Student: The target is a bacterial acyl-CoA thioesterase with this sequence: MEGKKPGESSVESRYLLMPHQANPYGTAFGGVIMAWIDMIASMAAQRHSGKEVVTASIDSLIFKEPIYVGDHVVLKASVNYAGRTSMEVGVRVIREDPYKHEQVTATTSHLTFVALDENKRPTAVAAVLPETADEKRRYENAKLRVQARKEMLRKIK

The starting binder is a nanobody, numbered sequentially along its chain rather than by an antibody scheme: QVQLVESGGGSVQAGGSLRLSCVASGDTSKLDYAGWFRQAPGKEREGVAALRIKYGAAYYADSVKGRFTVSLDNAKNTVYLQMNSLKPEDTALYYCAARNPPTSDNRYLPGTAYWGQGTQVTVSA

Folding the sequences together gives this model.
């Protein structure tokens, strides 16, 4: 199975945060942002694997900045690393204030997806072939996260 | 330190119009956001319209876009919701909300939100 570059899985989405997606403070419900993250990440995993995928895990989110009604919310996703049947997808959430032309990373997230065959069993996926320095860094960091997740699961009963 | 009082609710027939008012009092100089929320019987409260005060930019939920207009009269510290082409499903208790932004020291916090007590809108078939 031929390996794939991170760019072959990359996906971008843009949303306008609407009043019904916000709490009384005018900031995005966390659940809305998480649903967008899971959705774009699954698309990146589908593009890499060419298969049906399921979310195996979502890492904790660190919200660095609130997102307000009227902000543009840009999500960028790509597969950082692939195991035999699994993929780690990185998602960057960018808040854009269109009136000030200012952007800031609101949060980053990492998710693990598993590719499924027609019988709903895990199936092999292509390796990720990082090319740029940033892609290689993300690949190596993803390997560390995969190892850390395995170790944590073994330690937590 | 900010108080919000809604008015202008009432009963109308489908296709009718109403204009809600939300008068803000107290230390209003820092408010950067105002919005309208509604809660129908047996349903969760939902945001329907919002205004970024500094920029005069208005945003609407899909269910009301094209029928509702939010606006601000700075001289009266009053936010309006003009509701046209009303439908029975618009029946709800309507709340005004406003926000002071977070201070620069606590930009991770959403700021301070204020609410009114609500005004009832009833739309009959």
């Amino acid at each position: 199975m031929e390996g794939k570059k991170p760019g072959e899985s990359s996906v971008e989405s843009r949303y306008l945060l609407m009043p019904h997606q916000a709490n009384p403070y005018g900031t995005a419900f966390g659940g809305v942002i998480m649903a967008w993250i899971d959705m774009i990440a699954s698309m990146a995993a589908q593009r890499h694997s060419g298969k049906e995928v399921v979310t195996a895990s979502i890492d904790s989110l660190i919200f660095k900045e609130p997102i307000y009604v009227g902000d543009h919310v840009v999500l960028k996703a790509s597969v950082n690393y692939a195991g035999r049947t699994s993929m780690e997808v990185g998602v960057r959430v960018i808040r854009e204030d269109p009136y000030k032309h200012e952007q800031v990373t609101a949060t980053t997230s990492h998710l693990t997806f598993v590719a499924l065959d027609e019988n709903k069993r895990p199936t092999a996926v292509a390796a990720v072939l990082p090319e740029t320095a940033d892609e290689k860094r993300r690949y190596e960091n993803a390997k560390l996260r995969v190892q850390a997740r395995k170790e944590m699961l073994r330690k937590i009963k | 330190q900010v108080q919000l009082v809604e008015s202008g609710g009432g009963s109308v027939q489908a296709g009718g119009s109403l204009r809600l008012s939300c008068v803000a009092s107290g230390d209003t100089s820092k408010l950067d956001y105002a919005g309208w929320f509604r809660q129908a019987p047996g349903k969760e409260r939902e945001g329907v319209a919002a205004l970024r005060i500094k920029y005069g930019a208005a945003y609407y939920a899909d269910s009301v876009k094209g029928r509702f207009t939010v606006s601000l009269d700075n001289a009266k510290n009053t936010v309006y919701l003009q509701m046209n082409s009303l439908k029975p499903e618009d029946t709800a208790l309507y709340y005004c909300a406003a926000r002071n932004p977070p201070t620069s020291d606590n930009r991770y916090l959403p700021g301070t939100a204020y609410w009114g007590q609500g005004t009832q809108v009833t739309v009959s078939a």

How does it sit on the target?

Tutor: Mostly against loops. All the structures and outcomes here are computed rather than measured, with each change judged from its predicted interface.

The binder's CDR3 gathers Arg99, Pro110 and Ala113 around target Tyr25, and its Arg107 pairs with target Glu65. Framework residues Phe37 and Trp115 meet target Pro24, while Ala50 and Ala61 meet target Pro19 and His20. In CDR1, Tyr33 rests on target Gly26 and Val69. In CDR2, Arg52 pairs with target Asp71 and Asp97, and Tyr55, Ala57 and Tyr59 all reach target Tyr99.

Student: What does p.Ala57Leu do in CDR2?

Tutor: It is predicted to be damaging, so the starting design remains the incumbent, our best so far. Alanine lies against target Tyr99, whereas with leucine the binder cannot be placed reliably. The branched side chain may fit poorly beside that ring.

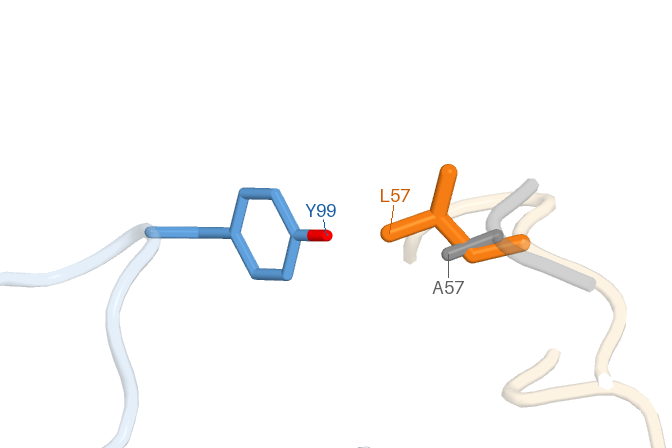
The p.Ala57Leu change beside target Tyr99, with the old side chain gray, the new one orange and the target blue. These views use one predicted model apiece and draw its polar contacts as dashes; some don't hold up in repeat predictions, and the text doesn't count them.

Student: And p.Tyr59Ile, two residues along?

Tutor: That is expected to hurt badly. Binder Tyr59 spans target Leu16, Pro19, Val69 and Gly70 and hydrogen-bonds to target Tyr99. No dependable binding arrangement emerges with isoleucine, which is hydrophobic but probably too short to replace a broad ring and its hydroxyl.

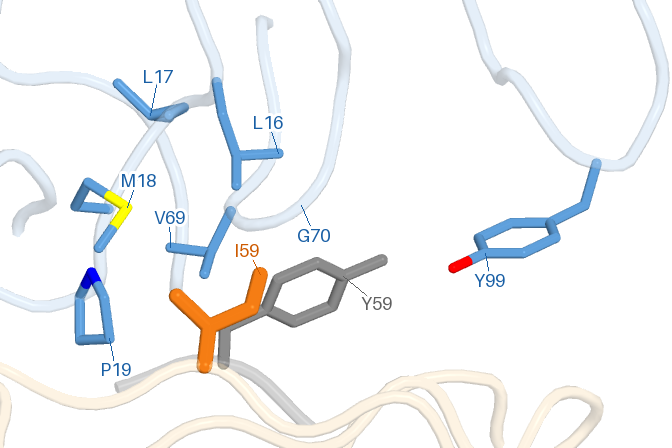
The p.Tyr59Ile change among target Leu16, Pro19, Val69, Gly70 and Tyr99.

Student: How does p.Ala34Val + p.Tyr55Arg fare, in CDR1 and CDR2?

Tutor: The pair is predicted to be advantageous, and both changes enter the incumbent. Binder position 34 makes no lasting target contact before or after. Tyr55 leans on target Tyr99 and Lys100, while Arg55 keeps the Tyr99 contact, hydrogen-bonds to the target's Gly70 backbone and forms salt bridges with its Asp71 and Asp97.

In exchange, binder Arg52 loses its bridge to Asp97, and target Tyr99 loses its packing with binder Ala57 and its hydrogen bond with binder Tyr59. Placing a positive charge by two carboxylates plausibly explains the gain, though Val34 may contribute.

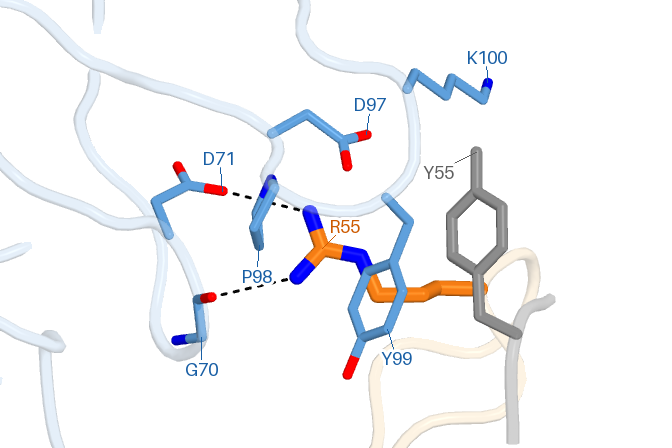
The p.Tyr55Arg change near target Gly70, Asp71, Asp97, Tyr99 and Lys100.

Student: From there, what about p.Arg55Thr + p.Tyr59Glu?

Tutor: Together they are predicted to be severely damaging. The incumbent's Arg55 bridges the target aspartates and its Tyr59 covers target Pro19, Val69 and Gly70, but this design has no trustworthy placement. It removes a positive charge near acids and swaps a packing ring for a carboxylate, and either could be responsible.

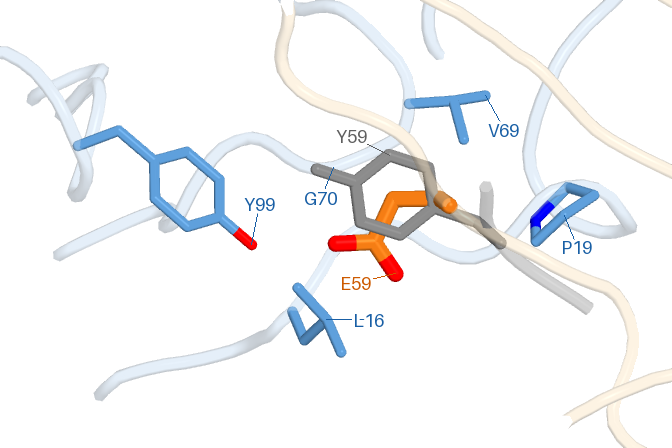
The p.Tyr59Glu change with target Leu16, Pro19, Val69, Gly70 and Tyr99.

Student: In CDR3, what comes of p.Arg107Leu + p.Tyr108Lys?

Tutor: These are expected to hurt greatly. Beforehand, Arg107 forms a salt bridge with target Glu65, and binder Tyr108 only grazes target Lys64. Afterwards the binder's position is uncertain. Those few contacts do not readily explain so large a loss, and neither change can be singled out.

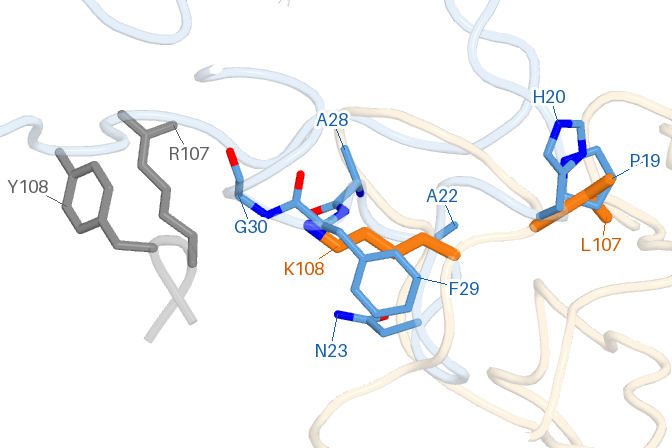
The p.Arg107Leu + p.Tyr108Lys design overlaid on the earlier pose, with target residues including Pro19, His20, Asn23 and Phe29.

Student: What happens with p.Arg55Gly alone?

Tutor: It is predicted to be highly damaging. Glycine has no side chain to replace arginine's links to target Gly70, Asp71, Asp97 and Tyr99, and no convincing complex results. Added flexibility in CDR2 may compound the loss.

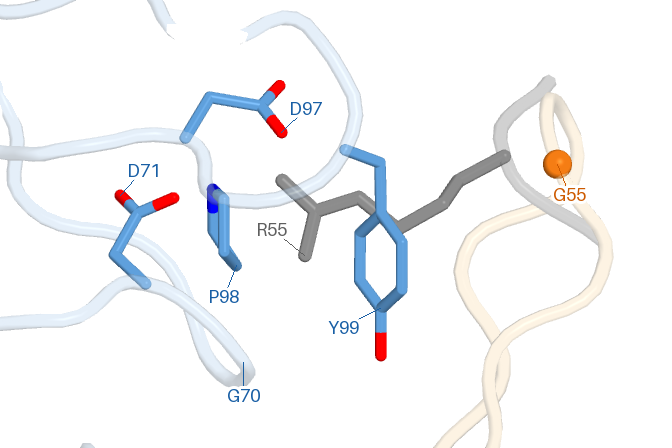
The p.Arg55Gly change opposite target Gly70, Asp71, Asp97 and Tyr99.

Student: And p.Tyr33Asn in CDR1?

Tutor: Asparagine there is expected to hurt a great deal. The incumbent's Tyr33 lies across target Tyr25, Gly26 and Val69, while the new design finds no clear seat. A small polar amide is probably a poor partner for this largely nonpolar patch.

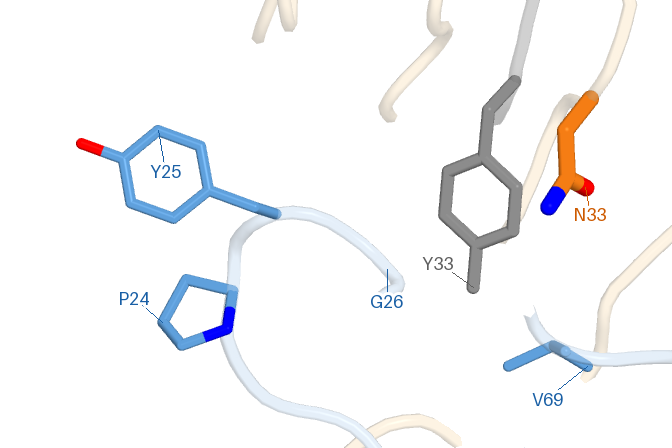
The p.Tyr33Asn change beside target Pro24, Tyr25, Gly26 and Val69.

Student: What does reversing a charge with p.Arg55Asp do?

Tutor: The reversal is predicted to be very damaging. Where arginine pairs with target Asp71 and Asp97, aspartate would bring a third negative charge. Repulsion is a reasonable inference, although the modelled complex is too uncertain to show it.

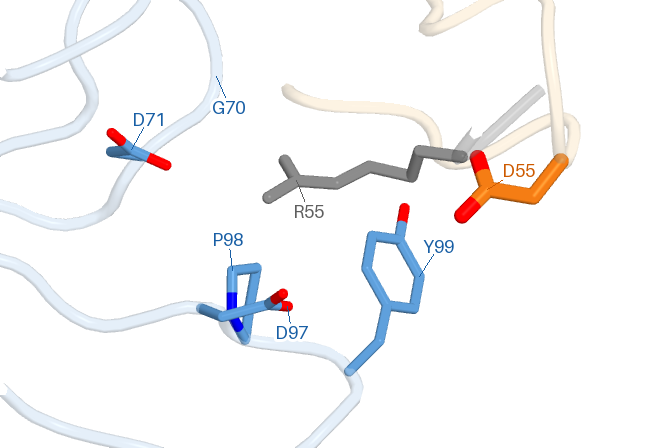
The p.Arg55Asp change near target Gly70, Asp71, Asp97 and Tyr99.

Student: How about p.Arg99Lys in the binder's CDR3?

Tutor: It is expected to hurt. Arginine packs against target Tyr25 and Tyr68 and hydrogen-bonds to the Tyr25 backbone. Lysine retains only the packing on Tyr25. Since both are positive, the position seems to depend on the reach and hydrogen-bonding geometry of arginine's flat guanidinium group.

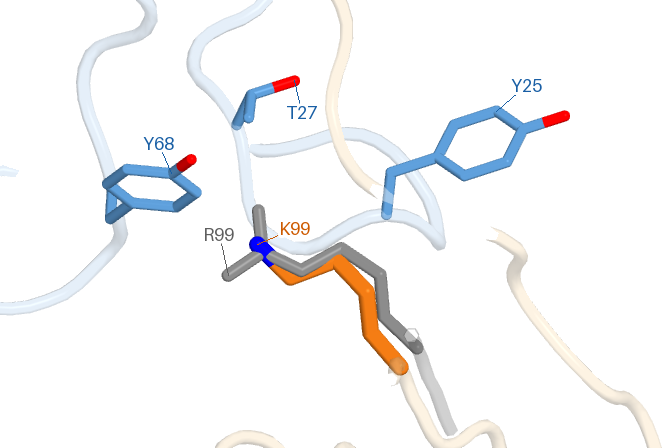
The p.Arg99Lys change with target Tyr25, Thr27 and Tyr68.

Student: What is the outcome of p.Arg55Trp?

Tutor: Tryptophan is predicted to be damaging, though less so than glycine or aspartate. It gives up arginine's salt bridges and backbone hydrogen bond and rests on target Tyr99 and Lys100, as the original tyrosine does. Other starting contacts return too: binder Arg52 bridges to target Asp97, and binder Ala57 and Tyr59 regain their hold on target Tyr99.

A ring thus appears to be only a partial substitute. Val34 is present in both designs, so this supports a real role for Arg55.

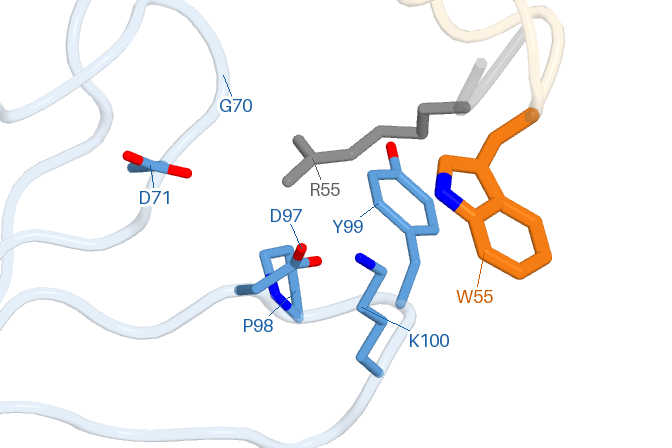
The p.Arg55Trp change among target Asp71, Asp97, Tyr99 and Lys100.

Student: And p.Ala113Leu, toward the end of CDR3?

Tutor: This change is expected to help, and it joins the incumbent. Alanine touches only target Tyr25, whereas leucine reaches Pro24 as well. Covering both rings with a larger hydrophobic side chain apparently outweighs the loss of binder Phe37's contact with target Asn23.

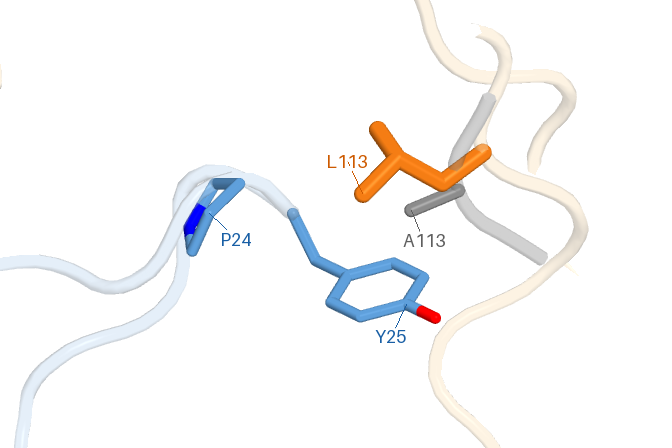
The p.Ala113Leu change beside target Pro24 and Tyr25.

Student: What about p.Ala50Lys + p.Arg99Tyr, in the framework and CDR3?

Tutor: That combination is predicted to be strongly damaging. In the incumbent, Ala50 sits against target Pro19, and Arg99 engages target Tyr25 and Tyr68. The new design yields no reliable arrangement. Lysine may crowd the proline, and tyrosine may miss arginine's backbone hydrogen bond, but their effects cannot be separated.

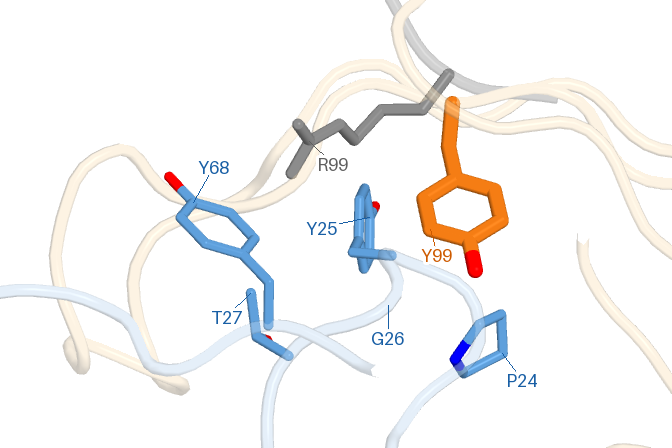
The p.Arg99Tyr change, overlaid on the earlier design's pose, near target Tyr25, Thr27 and Tyr68.

Student: How does p.Arg107Asp compare?

Tutor: It is predicted to be tolerated, with no real gain, so the incumbent keeps arginine. The salt bridge to target Glu65 disappears, and aspartate finds no steady partner. That bridge therefore looks dispensable, suggesting that the loss with p.Arg107Leu + p.Tyr108Lys comes from the leucine itself, the change at 108 or their combination.

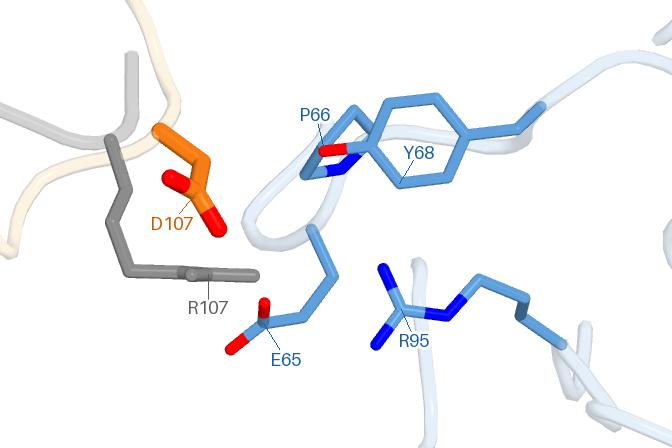
The p.Arg107Asp change with target Glu65, Pro66, Tyr68 and Arg95.

Student: What follows from p.Leu113Arg?

Tutor: Arginine here is expected to hurt. Like leucine, it contacts target Pro24 and Tyr25, and binder Phe37 even recovers target Asn23, so the contacts alone do not explain the result. There may be a cost to partly burying a charge against those rings.

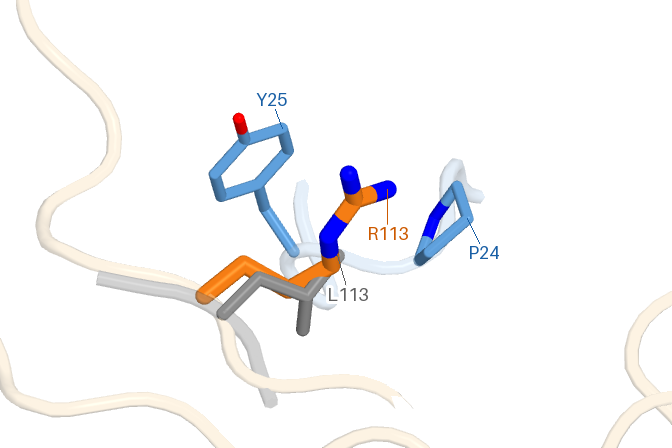
The p.Leu113Arg change next to target Pro24 and Tyr25.

Student: Back in CDR1, what does p.Tyr33Ile do?

Tutor: Isoleucine is predicted to be tolerated, about level with the incumbent, and is not carried forward. It keeps target Val69 but lets go of target Tyr25 and Gly26. Meanwhile binder Ala50 picks up Val69, and binder Tyr59 trades Val69 for target Leu16. Hydrophobic contact with Val69 may matter more than having a ring.

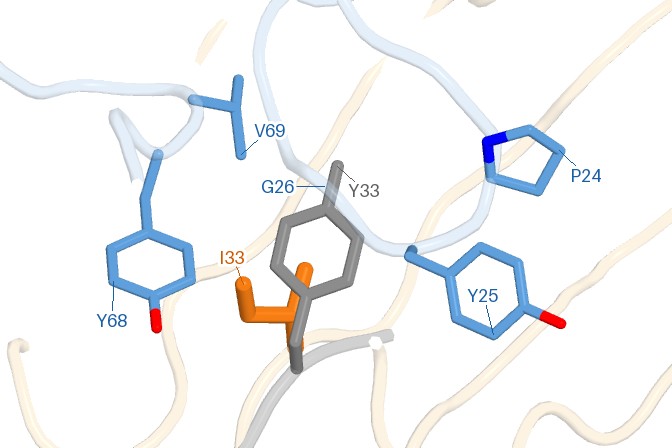
The p.Tyr33Ile change among target Tyr25, Gly26, Tyr68 and Val69.

Student: And p.Tyr33Asn, now that the binder carries Leu113?

Tutor: Once again it is predicted to be severely damaging. Tyrosine's packing on target Tyr25, Gly26 and Val69 gives way to an unresolved complex. Asparagine and isoleucine are not far apart in size, so their contrast points to polarity as the likely problem.

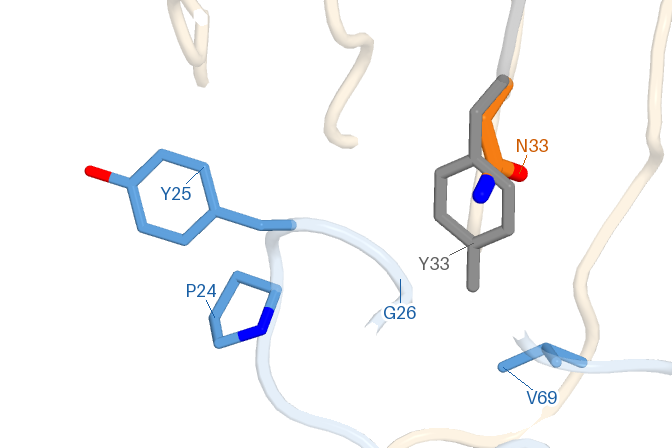
The p.Tyr33Asn change with target Pro24, Tyr25, Gly26 and Val69.

Student: What does p.Ala57Arg bring to CDR2?

Tutor: It is predicted to be advantageous and becomes part of the incumbent. By this stage alanine only brushes target Tyr99, whereas arginine both lies against it and hydrogen-bonds to it. Given the earlier result with leucine, a flexible chain with a polar tip may suit this spot better than bulk alone, although the two changes are made in different backgrounds.

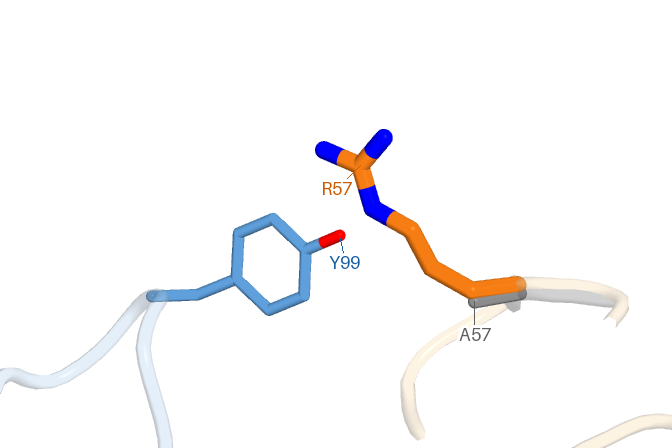
The p.Ala57Arg change beside target Tyr99.

Student: How does p.Pro110Phe fare in CDR3?

Tutor: It is expected to make little difference, so proline stays. Phenylalanine preserves the contact with target Tyr25 and adds target Thr27. Perhaps losing proline's rigidity offsets the extra packing, but the contacts do not settle that.

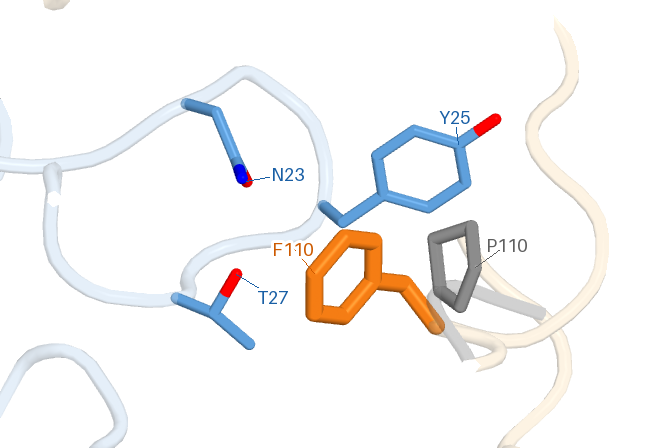
The p.Pro110Phe change near target Asn23, Tyr25 and Thr27.

Student: Which design is best overall?

Tutor: The one carrying p.Ala34Val + p.Tyr55Arg + p.Ala57Arg + p.Ala113Leu. It is predicted to be far better than the start, and its interface is modelled with confidence. Its sequence is: QVQLVESGGGSVQAGGSLRLSCVASGDTSKLDYVGWFRQAPGKEREGVAALRIKRGRAYYADSVKGRFTVSLDNAKNTVYLQMNSLKPEDTALYYCAARNPPTSDNRYLPGTLYWGQGTQVTVSA

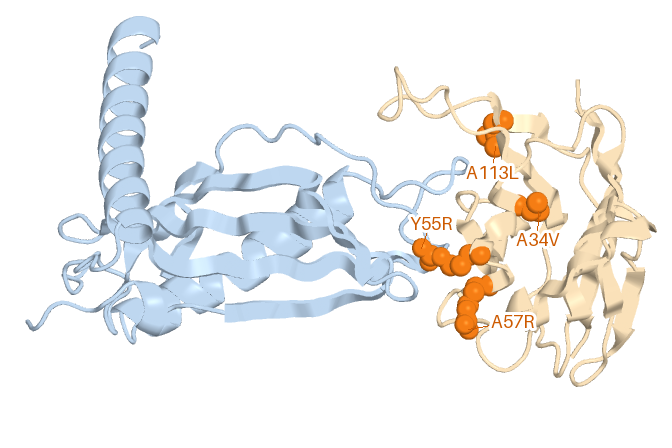
The whole final complex, with the target pale blue, the binder pale orange and the side chains that differ from the start as orange spheres.

Student: So what does this target want from a binder?

Tutor: In CDR2, the predictions favor arginine at 55, facing target Asp71 and Asp97 with support from binder Arg52, and arginine at 57 against target Tyr99. They also favor keeping tyrosine at 59 across target Leu16, Pro19, Val69 and Gly70.

Around target Pro24 and Tyr25, they favor a hydrophobic leucine at binder position 113 and arginine at 99, which reaches the Tyr25 backbone. Binder position 33 appears to need nonpolar surface against target Val69, from either tyrosine or isoleucine. Positions 107 and 110 look more permissive, accepting aspartate and phenylalanine respectively.

On the binder, the predictions argue most strongly against glycine or aspartate at 55, asparagine at 33 and isoleucine at 59. They also disfavor tryptophan at 55, leucine at 57, lysine at 99 and arginine at 113. Positive charge seems useful where it finds the paired aspartates or a hydrogen-bonding partner, while the target's nonpolar patches are best met with hydrophobic side chains of matching shape.